The target was translation initiation factor IF-1.

Target sequence: MSKQEMLSFSGIVEDLLPNAMFRVKLENGHIVTAHAAGKLRKNRIRVLQGDKVQVEMTPYDLTKGRITFRG

Starting antibody Fv (each chain numbered sequentially; H: marks heavy-chain residues, L: light-chain residues, and target residues have no prefix): VH: QVQLVQSGAEVKKPGSSVKVSCKASGGSYSNDAISWVRQAPGQGLEYLGEVILNFGLANYNKKFKGRVTITADKSTSTAYMELSSLRSEDTAVYYCARHRRGSADDPYNYYYWGQGTMVTVSS VL: DVVMTQSPLSLPVTLGQPASISCRSSQSLLRDNGNLGFNWFQQRPGQSPRRLIYKASNRASGVPDRFSGSGSGTDFTLKISRVEAEDVGVYYCMQNFNIVYTFGQGTKLEIK

Structure prediction before any mutation:
Amino acid sequence: MSKQEMLSFSGIVEDLLPNAMFRVKLENGHIVTAHAAGKLRKNRIRVLQGDKVQVEMTPYDLTKGRITFRG
Amino acid sequence: QVQLVQSGAEVKKPGSSVKVSCKASGGSYSNDAISWVRQAPGQGLEYLGEVILNFGLANYNKKFKGRVTITADKSTSTAYMELSSLRSEDTAVYYCARHRRGSADDPYNYYYWGQGTMVTVSS
Amino acid sequence: DVVMTQSPLSLPVTLGQPASISCRSSQSLLRDNGNLGFNWFQQRPGQSPRRLIYKASNRASGVPDRFSGSGSGTDFTLKISRVEAEDVGVYYCMQNFNIVYTFGQGTKLEIK
């Protein structure tokens, strides 16, 4: 089974969006739409405006991300 | 139409550096990348790395381990590739290419190449 | 690194006849969204490369329909239904599944 290489960035949650999505400003200034990873939902970790997060992105789609960690 | 124009041919001594420019014109898409690919005489294509124009990210082929630096100047729509500690095996045509790094479902998925820049490294 | 292996490396073809080029990757190129990080490029003599096929089977804009791509996972094929004189050149496969892209060795297509 091949592993998909992923890009990872720190960011700050700027807004909560409909459908459990988040607007995140990454450390490089880029803004992405992200969802919470299943690990966060399973552990009932809420993501709020202003939170410092880690965002994972595929190298083939830089418009979307996945929040994998709340710092 | 997207057009990529590269700087002219260079002759360099071993141990020096070369900096090749690639000016993009035409389209402006937020997640385009400018990548660099080289081709030694009679050989195949070798990927050096990329810079993503509006994202501020550079990715490198580890084979070049710190010898290559790829940058972009948004105000002039120009990307640069600098290769240091030149060796004779770095003699090649260096191409820039512009391609999408945005949504995988983008119907305007394109990949355009510059004309190439010959870099000759000789003593 | 993902290794891309082409065969044949040299392909003499009679004008008007079909041609087929294979490429095998060292790992699956199937992305989680179901598309493939696999491309074919053509480089005519003295010219820059151009993309023929992306996502394994999608023709790029301006590419004639005599070119077609197929494959899945690790095994990919480029077919030319009827070779024309302008098709002379070197054909490269490339994976864009990983962050750092890699090319096959190239297949030189010549008219015999």

All structures and outcomes were computed rather than measured, with the effect of each substitution inferred from a predicted interface.

## Round 1

With H:Phe55→Tyr + H:Ala104→Lys, the predicted association with the target deteriorated sharply. In the starting design, H:Phe55 of CDR-H2 lay against Phe9, Leu26, His30, Met57 and Leu62, a largely hydrophobic patch, while H:Ala104 of CDR-H3 met Tyr60. The variant could not be placed reliably, so the loss could not be assigned to either substitution.

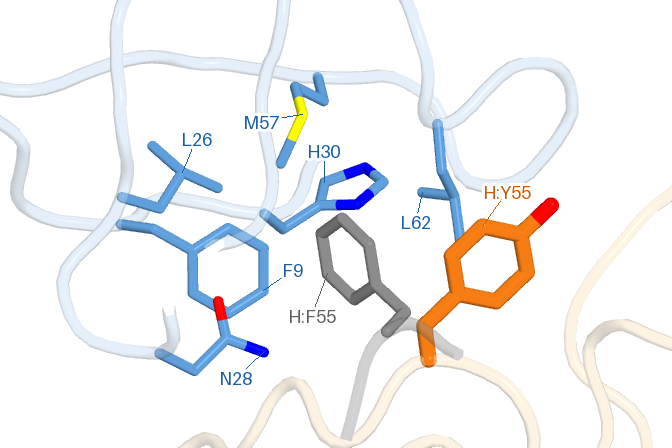
H:Phe55→Tyr near target Phe9, Leu26, His30 and Leu62, with the old side chain gray, the new one orange and target residues blue. The close-ups each come from a single predicted structure, whose polar contacts are dashed; the description keeps to bonds found in a majority of the models.

## Round 2

The H:Ile52→Phe + H:Phe55→Tyr variant was predicted to bind more strongly than the starting design, and it became the incumbent. H:Ile52 had contacted only Leu62, whereas the larger phenylalanine also reached Leu7 and Pro59. H:Tyr55 retained His30, Leu62 and a backbone hydrogen bond to Asn28, but gave up Phe9, Leu26 and Met57.

The pose shifted as well. H:Gly56 gained a backbone hydrogen bond to Asn28, H:Leu57 exchanged Leu7 for Leu26 and His30, and L:Arg31 and L:Asn33 ceased to rest on Tyr60. CDR-H2 as a whole probably fitted the hydrophobic surface better, although neither substitution was tested alone.

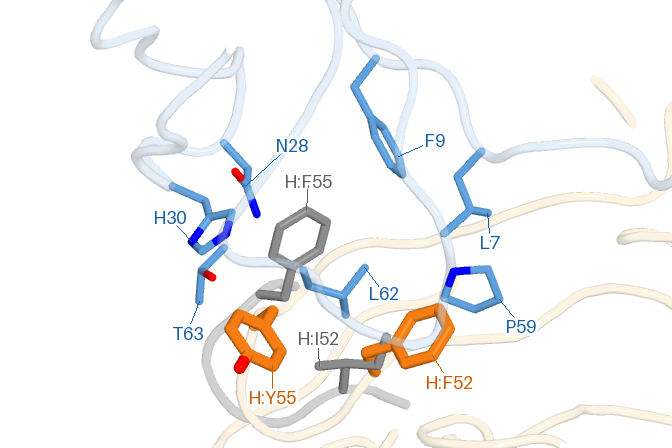
H:Ile52→Phe + H:Phe55→Tyr among target residues including Leu7, Asn28, His30, Pro59 and Leu62.

## Round 3

The modelled engagement of the H:Gly102→Arg + L:Phe97→Asn variant remained steady, and the incumbent was retained. Like the glycine, H:Arg102 only grazed Tyr60. In CDR-L3, the ring's contacts with Ser2, Lys3 and Gln4 gave way to a main-chain hydrogen bond between L:Asn97 and Glu5, possibly an even trade.

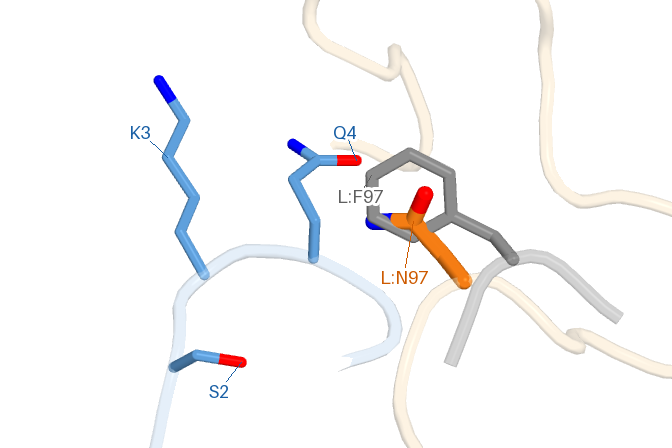
L:Phe97→Asn beside target Ser2, Lys3 and Gln4.

## Round 4

The effect of H:Phe52→Tyr + H:Leu57→Tyr was to weaken the predicted interaction greatly. H:Phe52 had covered Leu7, Pro59 and Leu62, and H:Leu57 had covered Phe9, Leu26 and His30. No dependable pose emerged for the variant, but two hydroxyl groups and extra bulk may have been hard to accommodate on so apolar a surface.

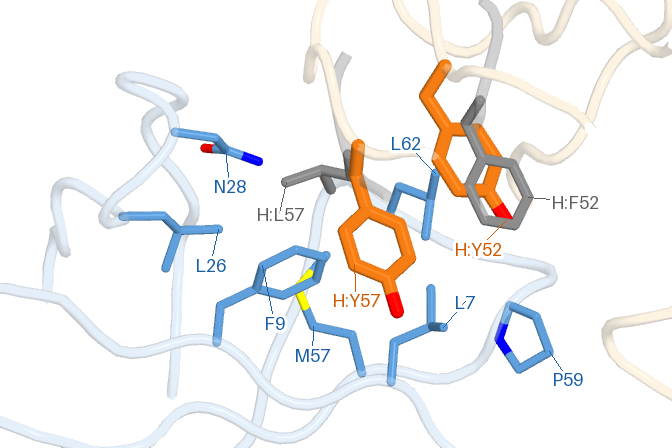
H:Phe52→Tyr + H:Leu57→Tyr near target Leu7, Phe9, Leu26, Pro59 and Leu62.

## Round 5

With H:Tyr55→Arg, the computed association deteriorated severely. The tyrosine had rested on His30 and Leu62, whereas the arginine variant had no well-defined position on the target. As a single substitution, it suggested that a flexible, charged side chain was a poor replacement for the ring.

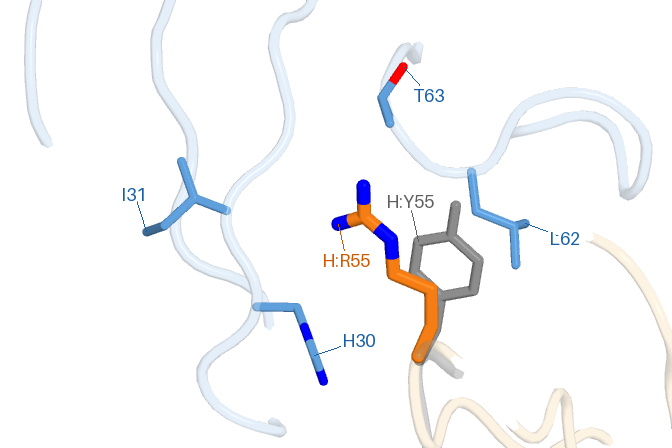
H:Tyr55→Arg with target His30, Ile31, Leu62 and Thr63.

## Round 6

For H:Tyr55→Asn + H:Arg101→Tyr, predicted binding was far weaker than that of the incumbent. The pair removed both the ring lying on His30 and Leu62 and the CDR-H3 arginine lying on Pro59. The resulting complex was too uncertain to show which loss mattered more.

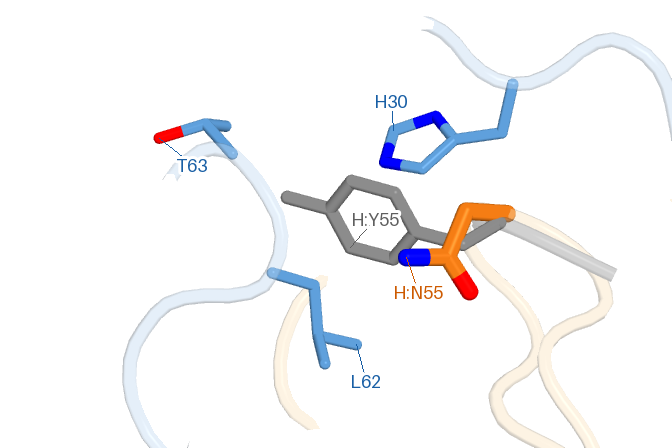
H:Tyr55→Asn laid onto the earlier design's pose, near target His30, Leu62 and Thr63.

## Round 7

The H:Ser28→Ile variant's predicted engagement was essentially unchanged, and it was not carried forward. Neither side chain made a lasting contact from this CDR-H1 position, which probably explained its tolerance. Elsewhere, L:Ile99 gained a contact with Pro59 without evident benefit.

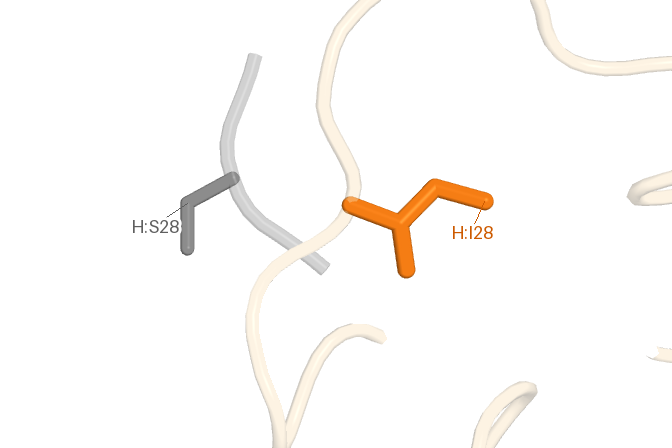
H:Ser28→Ile, with no target residue close enough to be drawn.

## Round 8

The substitution H:Arg101→Met weakened the modelled interaction. Arginine had lain against Pro59, whereas methionine settled on Leu62. A long hydrophobic chain was thus insufficient here, perhaps because the proline contact or the guanidinium group contributed more than another contact with a leucine already covered by CDR-H2.

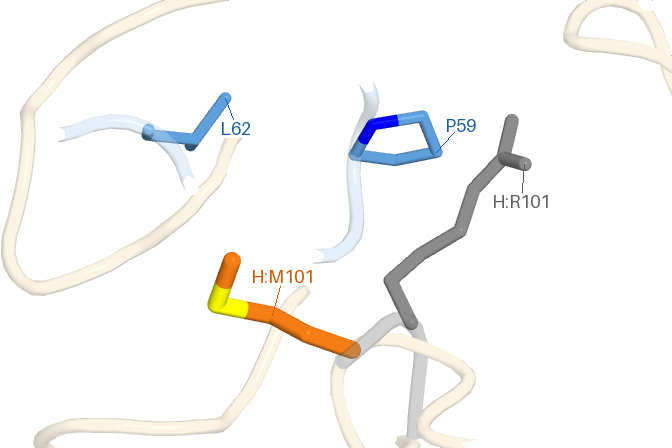
H:Arg101→Met beside target Pro59 and Leu62.

## Round 9

With H:Leu57→Val, the predicted association fell steeply, and no credible binding geometry remained. Leucine had spanned Phe9, Leu26 and His30 on the target's strands. Valine is also hydrophobic, but it is shorter and branches nearer the backbone, so it may have been unable to reach that surface.

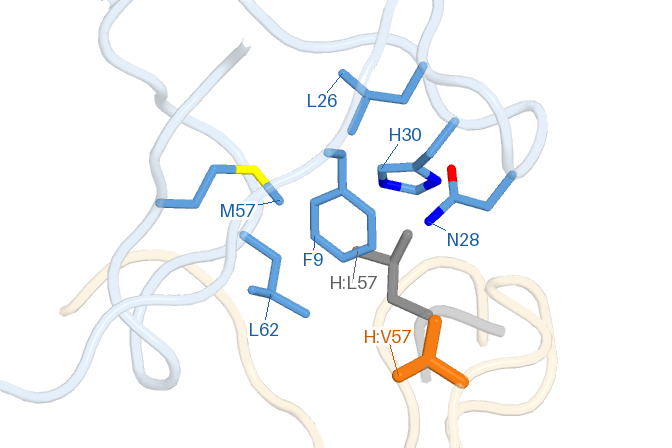
H:Leu57→Val facing target residues including Phe9, Leu26 and His30.

## Round 10

Binding of the H:Ser103→Ala variant was computed to be on par with that of the incumbent, which stayed in place. Both residues merely brushed Tyr60, suggesting that the hydroxyl contributed little. The neighbouring H:Ala104 lost its own Tyr60 contact at no apparent cost.

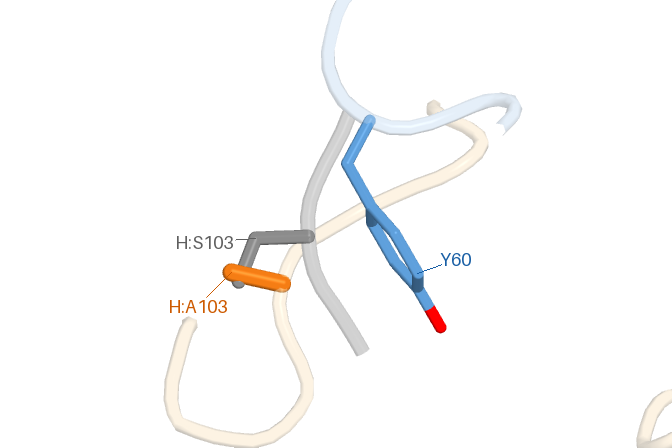
H:Ser103→Ala next to target Tyr60.

## Round 11

The L:Ser28→Gln variant's expected engagement held steady. The serine, in CDR-L1, had no consistent partner, while the glutamine formed a backbone hydrogen bond to Ser2, and L:Ile99 gained one to Glu5. These bonds near the target's N-terminus seemed to add little, and the substitution was not kept.

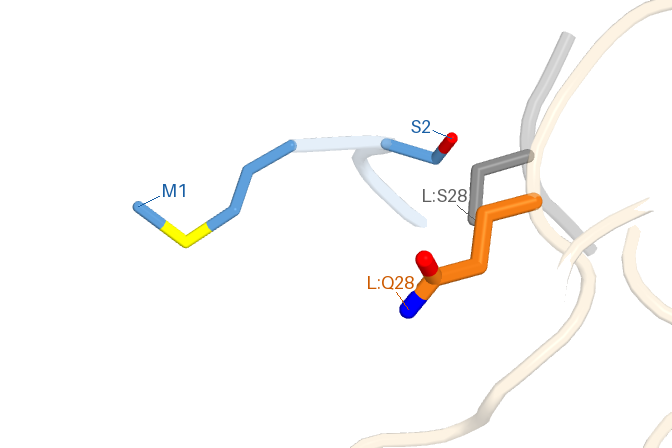
L:Ser28→Gln near target Met1 and Ser2.

## Round 12

On its own, H:Leu57→Tyr greatly weakened the predicted interaction. Leucine's contacts with Phe9, Leu26 and His30 were replaced by no trustworthy arrangement. This substitution was therefore sufficient to produce a loss like that in round 4. Taken with the valine result, it implied a site with narrow requirements for size and shape.

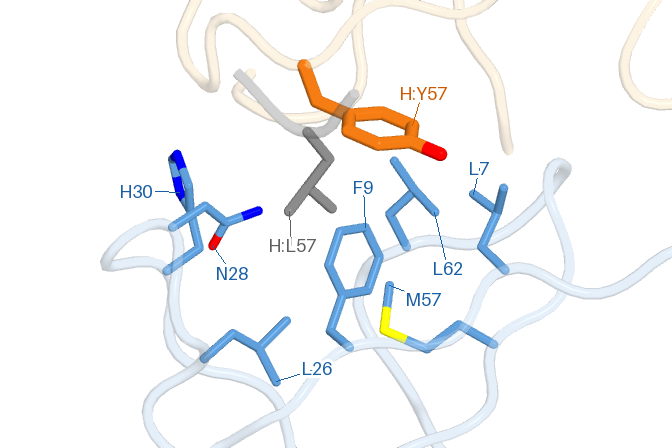
H:Leu57→Tyr among target residues including Leu7, Phe9, Leu26 and His30.

## Round 13

With H:Arg101→Glu, the modelled association deteriorated drastically. The arginine had contacted Pro59, but the glutamate variant could not be positioned with confidence. Since neutral methionine had cost less, a shorter, negatively charged side chain appeared especially ill suited to this target loop.

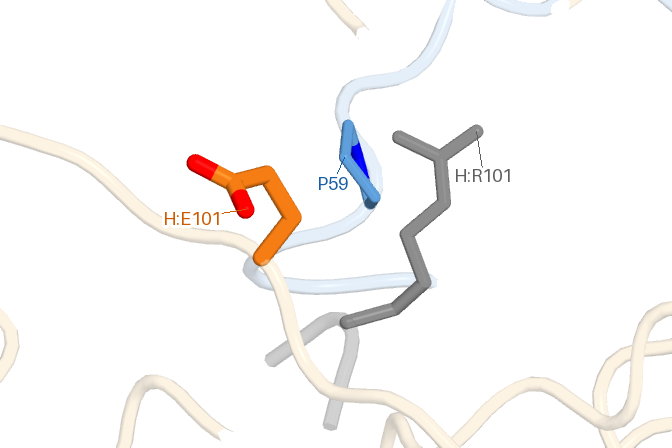
H:Arg101→Glu beside target Pro59.

## Round 14

The H:Ala104→Arg + L:Arg31→Phe variant was predicted to bind more strongly than the incumbent and replaced it. L:Arg31 had only skimmed Gln4 and Tyr60, whereas the phenylalanine lay against Gln4. H:Ala104 had contacted Tyr60, but the new arginine found no stable partner. These contacts did not clearly explain the gain or identify which substitution produced it.

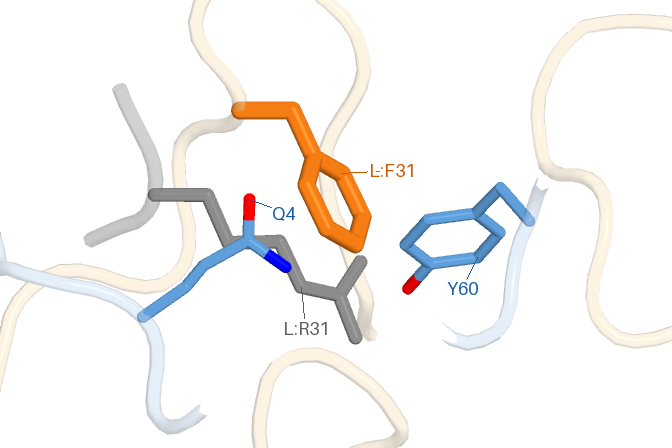
L:Arg31→Phe with target Gln4 and Tyr60.

## Round 15

The computed engagement of the H:Tyr55→Asp + L:Gln27→Tyr variant faded sharply, leaving its pose unresolved. L:Gln27 had been only marginally in touch with Ser2 and Lys3, whereas H:Tyr55 sat on His30 and Leu62. Replacing that ring with a small carboxylate was the likelier cause, although the substitutions were not separated.

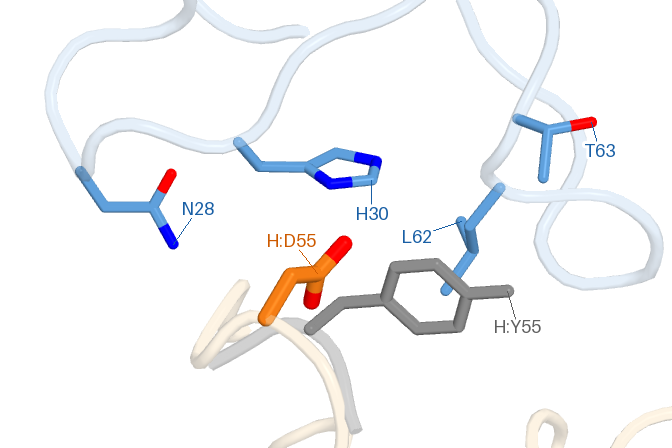
H:Tyr55→Asp laid onto the earlier design's pose, near target Asn28, His30, Leu62 and Thr63.

## Round 16

Together, H:Tyr55→Met + H:Gly102→Ile weakened the predicted interaction. Methionine preserved the contacts with His30 and Leu62 but lost the backbone hydrogen bond to Asn28, while H:Ile102, like glycine, scarcely reached Tyr60. The retained packing may explain why the loss was milder than in variants with arginine, asparagine or aspartate at H:55.

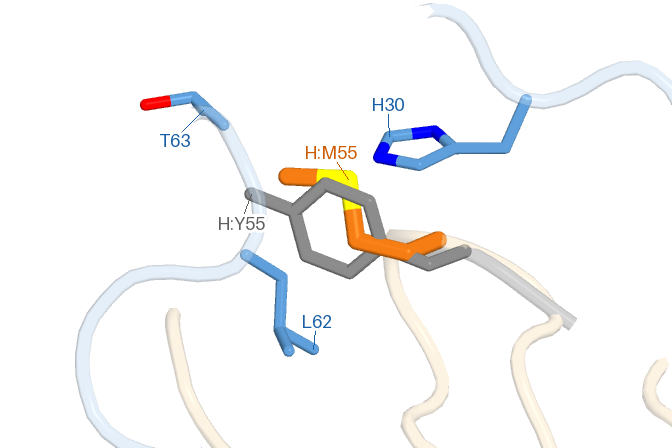
H:Tyr55→Met against target His30, Leu62 and Thr63.

## Round 17

With L:Phe31→Arg, the predicted association improved, and this reversion became the incumbent. Where phenylalanine had met Gln4, arginine lay along Glu5 and formed a salt bridge with it. H:Arg104 also gained a salt bridge to Glu5 and a contact with Met1, and L:Gln27 hydrogen-bonded to Gln4. These gains apparently outweighed the lost backbone hydrogen bond from L:Ser28 to Ser2 and the lost contacts of L:Asn98 with Glu5 and L:Ile99 with Met6.

The design now differed from that of round 2 only by H:Ala104→Arg. This isolated that substitution as favorable, plausibly because it let two arginines converge on one acidic residue.

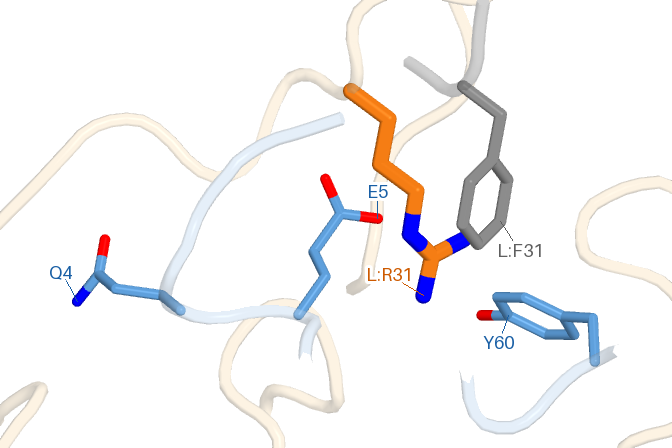
L:Phe31→Arg near target Gln4, Glu5 and Tyr60.

## Round 18

For H:Asn31→Asp + H:Arg101→Gly, modelled binding was far weaker than that of the incumbent. H:Asn31 of CDR-H1 had hydrogen-bonded to the backbone of Pro59 and Tyr60, whereas aspartate, which lacks the amide donor, made no persistent contact. Glycine kept only a trace of the arginine's contact with Pro59. Further away, H:Arg104 lost Met1 and its Glu5 salt bridge, and H:Leu57 lost Leu62, although L:Phe97 gained Lys3. Either substitution could have contributed.

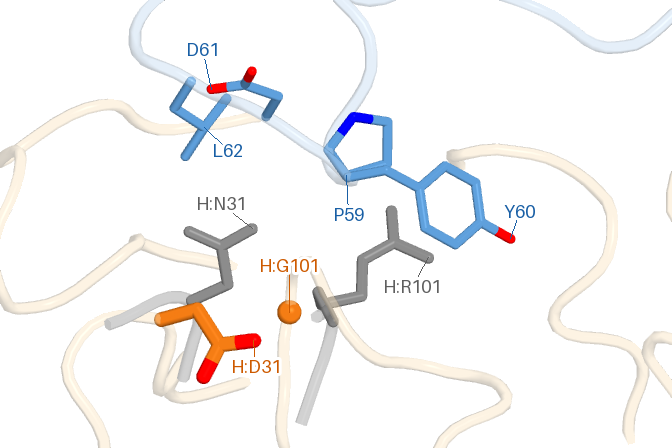
H:Asn31→Asp + H:Arg101→Gly beside target Pro59, Tyr60, Asp61 and Leu62.

## The resulting design

The best design was that of round 17, which carried H:Ile52→Phe + H:Phe55→Tyr + H:Ala104→Arg. It was predicted to bind far better than the starting design, with moderate confidence in the modelled interface.

Final sequence: VH: QVQLVQSGAEVKKPGSSVKVSCKASGGSYSNDAISWVRQAPGQGLEYLGEVFLNYGLANYNKKFKGRVTITADKSTSTAYMELSSLRSEDTAVYYCARHRRGSRDDPYNYYYWGQGTMVTVSS VL: DVVMTQSPLSLPVTLGQPASISCRSSQSLLRDNGNLGFNWFQQRPGQSPRRLIYKASNRASGVPDRFSGSGSGTDFTLKISRVEAEDVGVYYCMQNFNIVYTFGQGTKLEIK

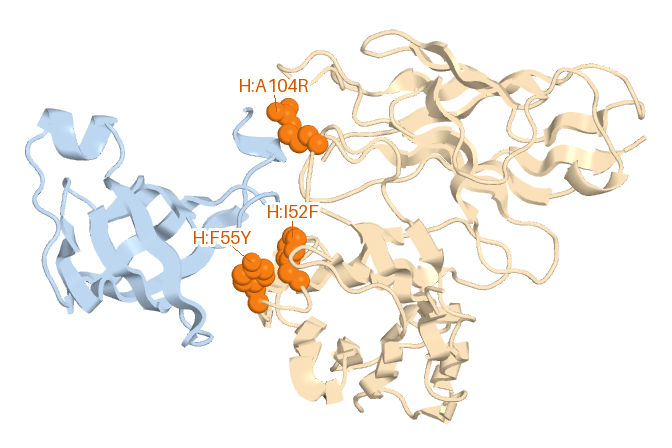
The whole final complex, with the target pale blue, the binder pale orange and the side chains that differ from the start as orange spheres.

The predictions favored a closely fitted CDR-H2 on the target's hydrophobic surface: phenylalanine at H:52 against Leu7, Pro59 and Leu62, paired with tyrosine at H:55 against His30 and Leu62, and leucine at H:57 against Phe9, Leu26 and His30. Around this core, they favored arginine at H:101 on Pro59, arginines at H:104 and L:31 for Glu5, and, less certainly, asparagine at H:31 for the backbone of Pro59 and Tyr60.

The substitutions tried at H:28, H:103, L:28 and L:97 made little apparent difference. The changes to avoid, on these predictions, were shortening or enlarging H:Leu57, exchanging the ring at H:55 for a charged or small polar group, and replacing H:Arg101, particularly with an acidic residue.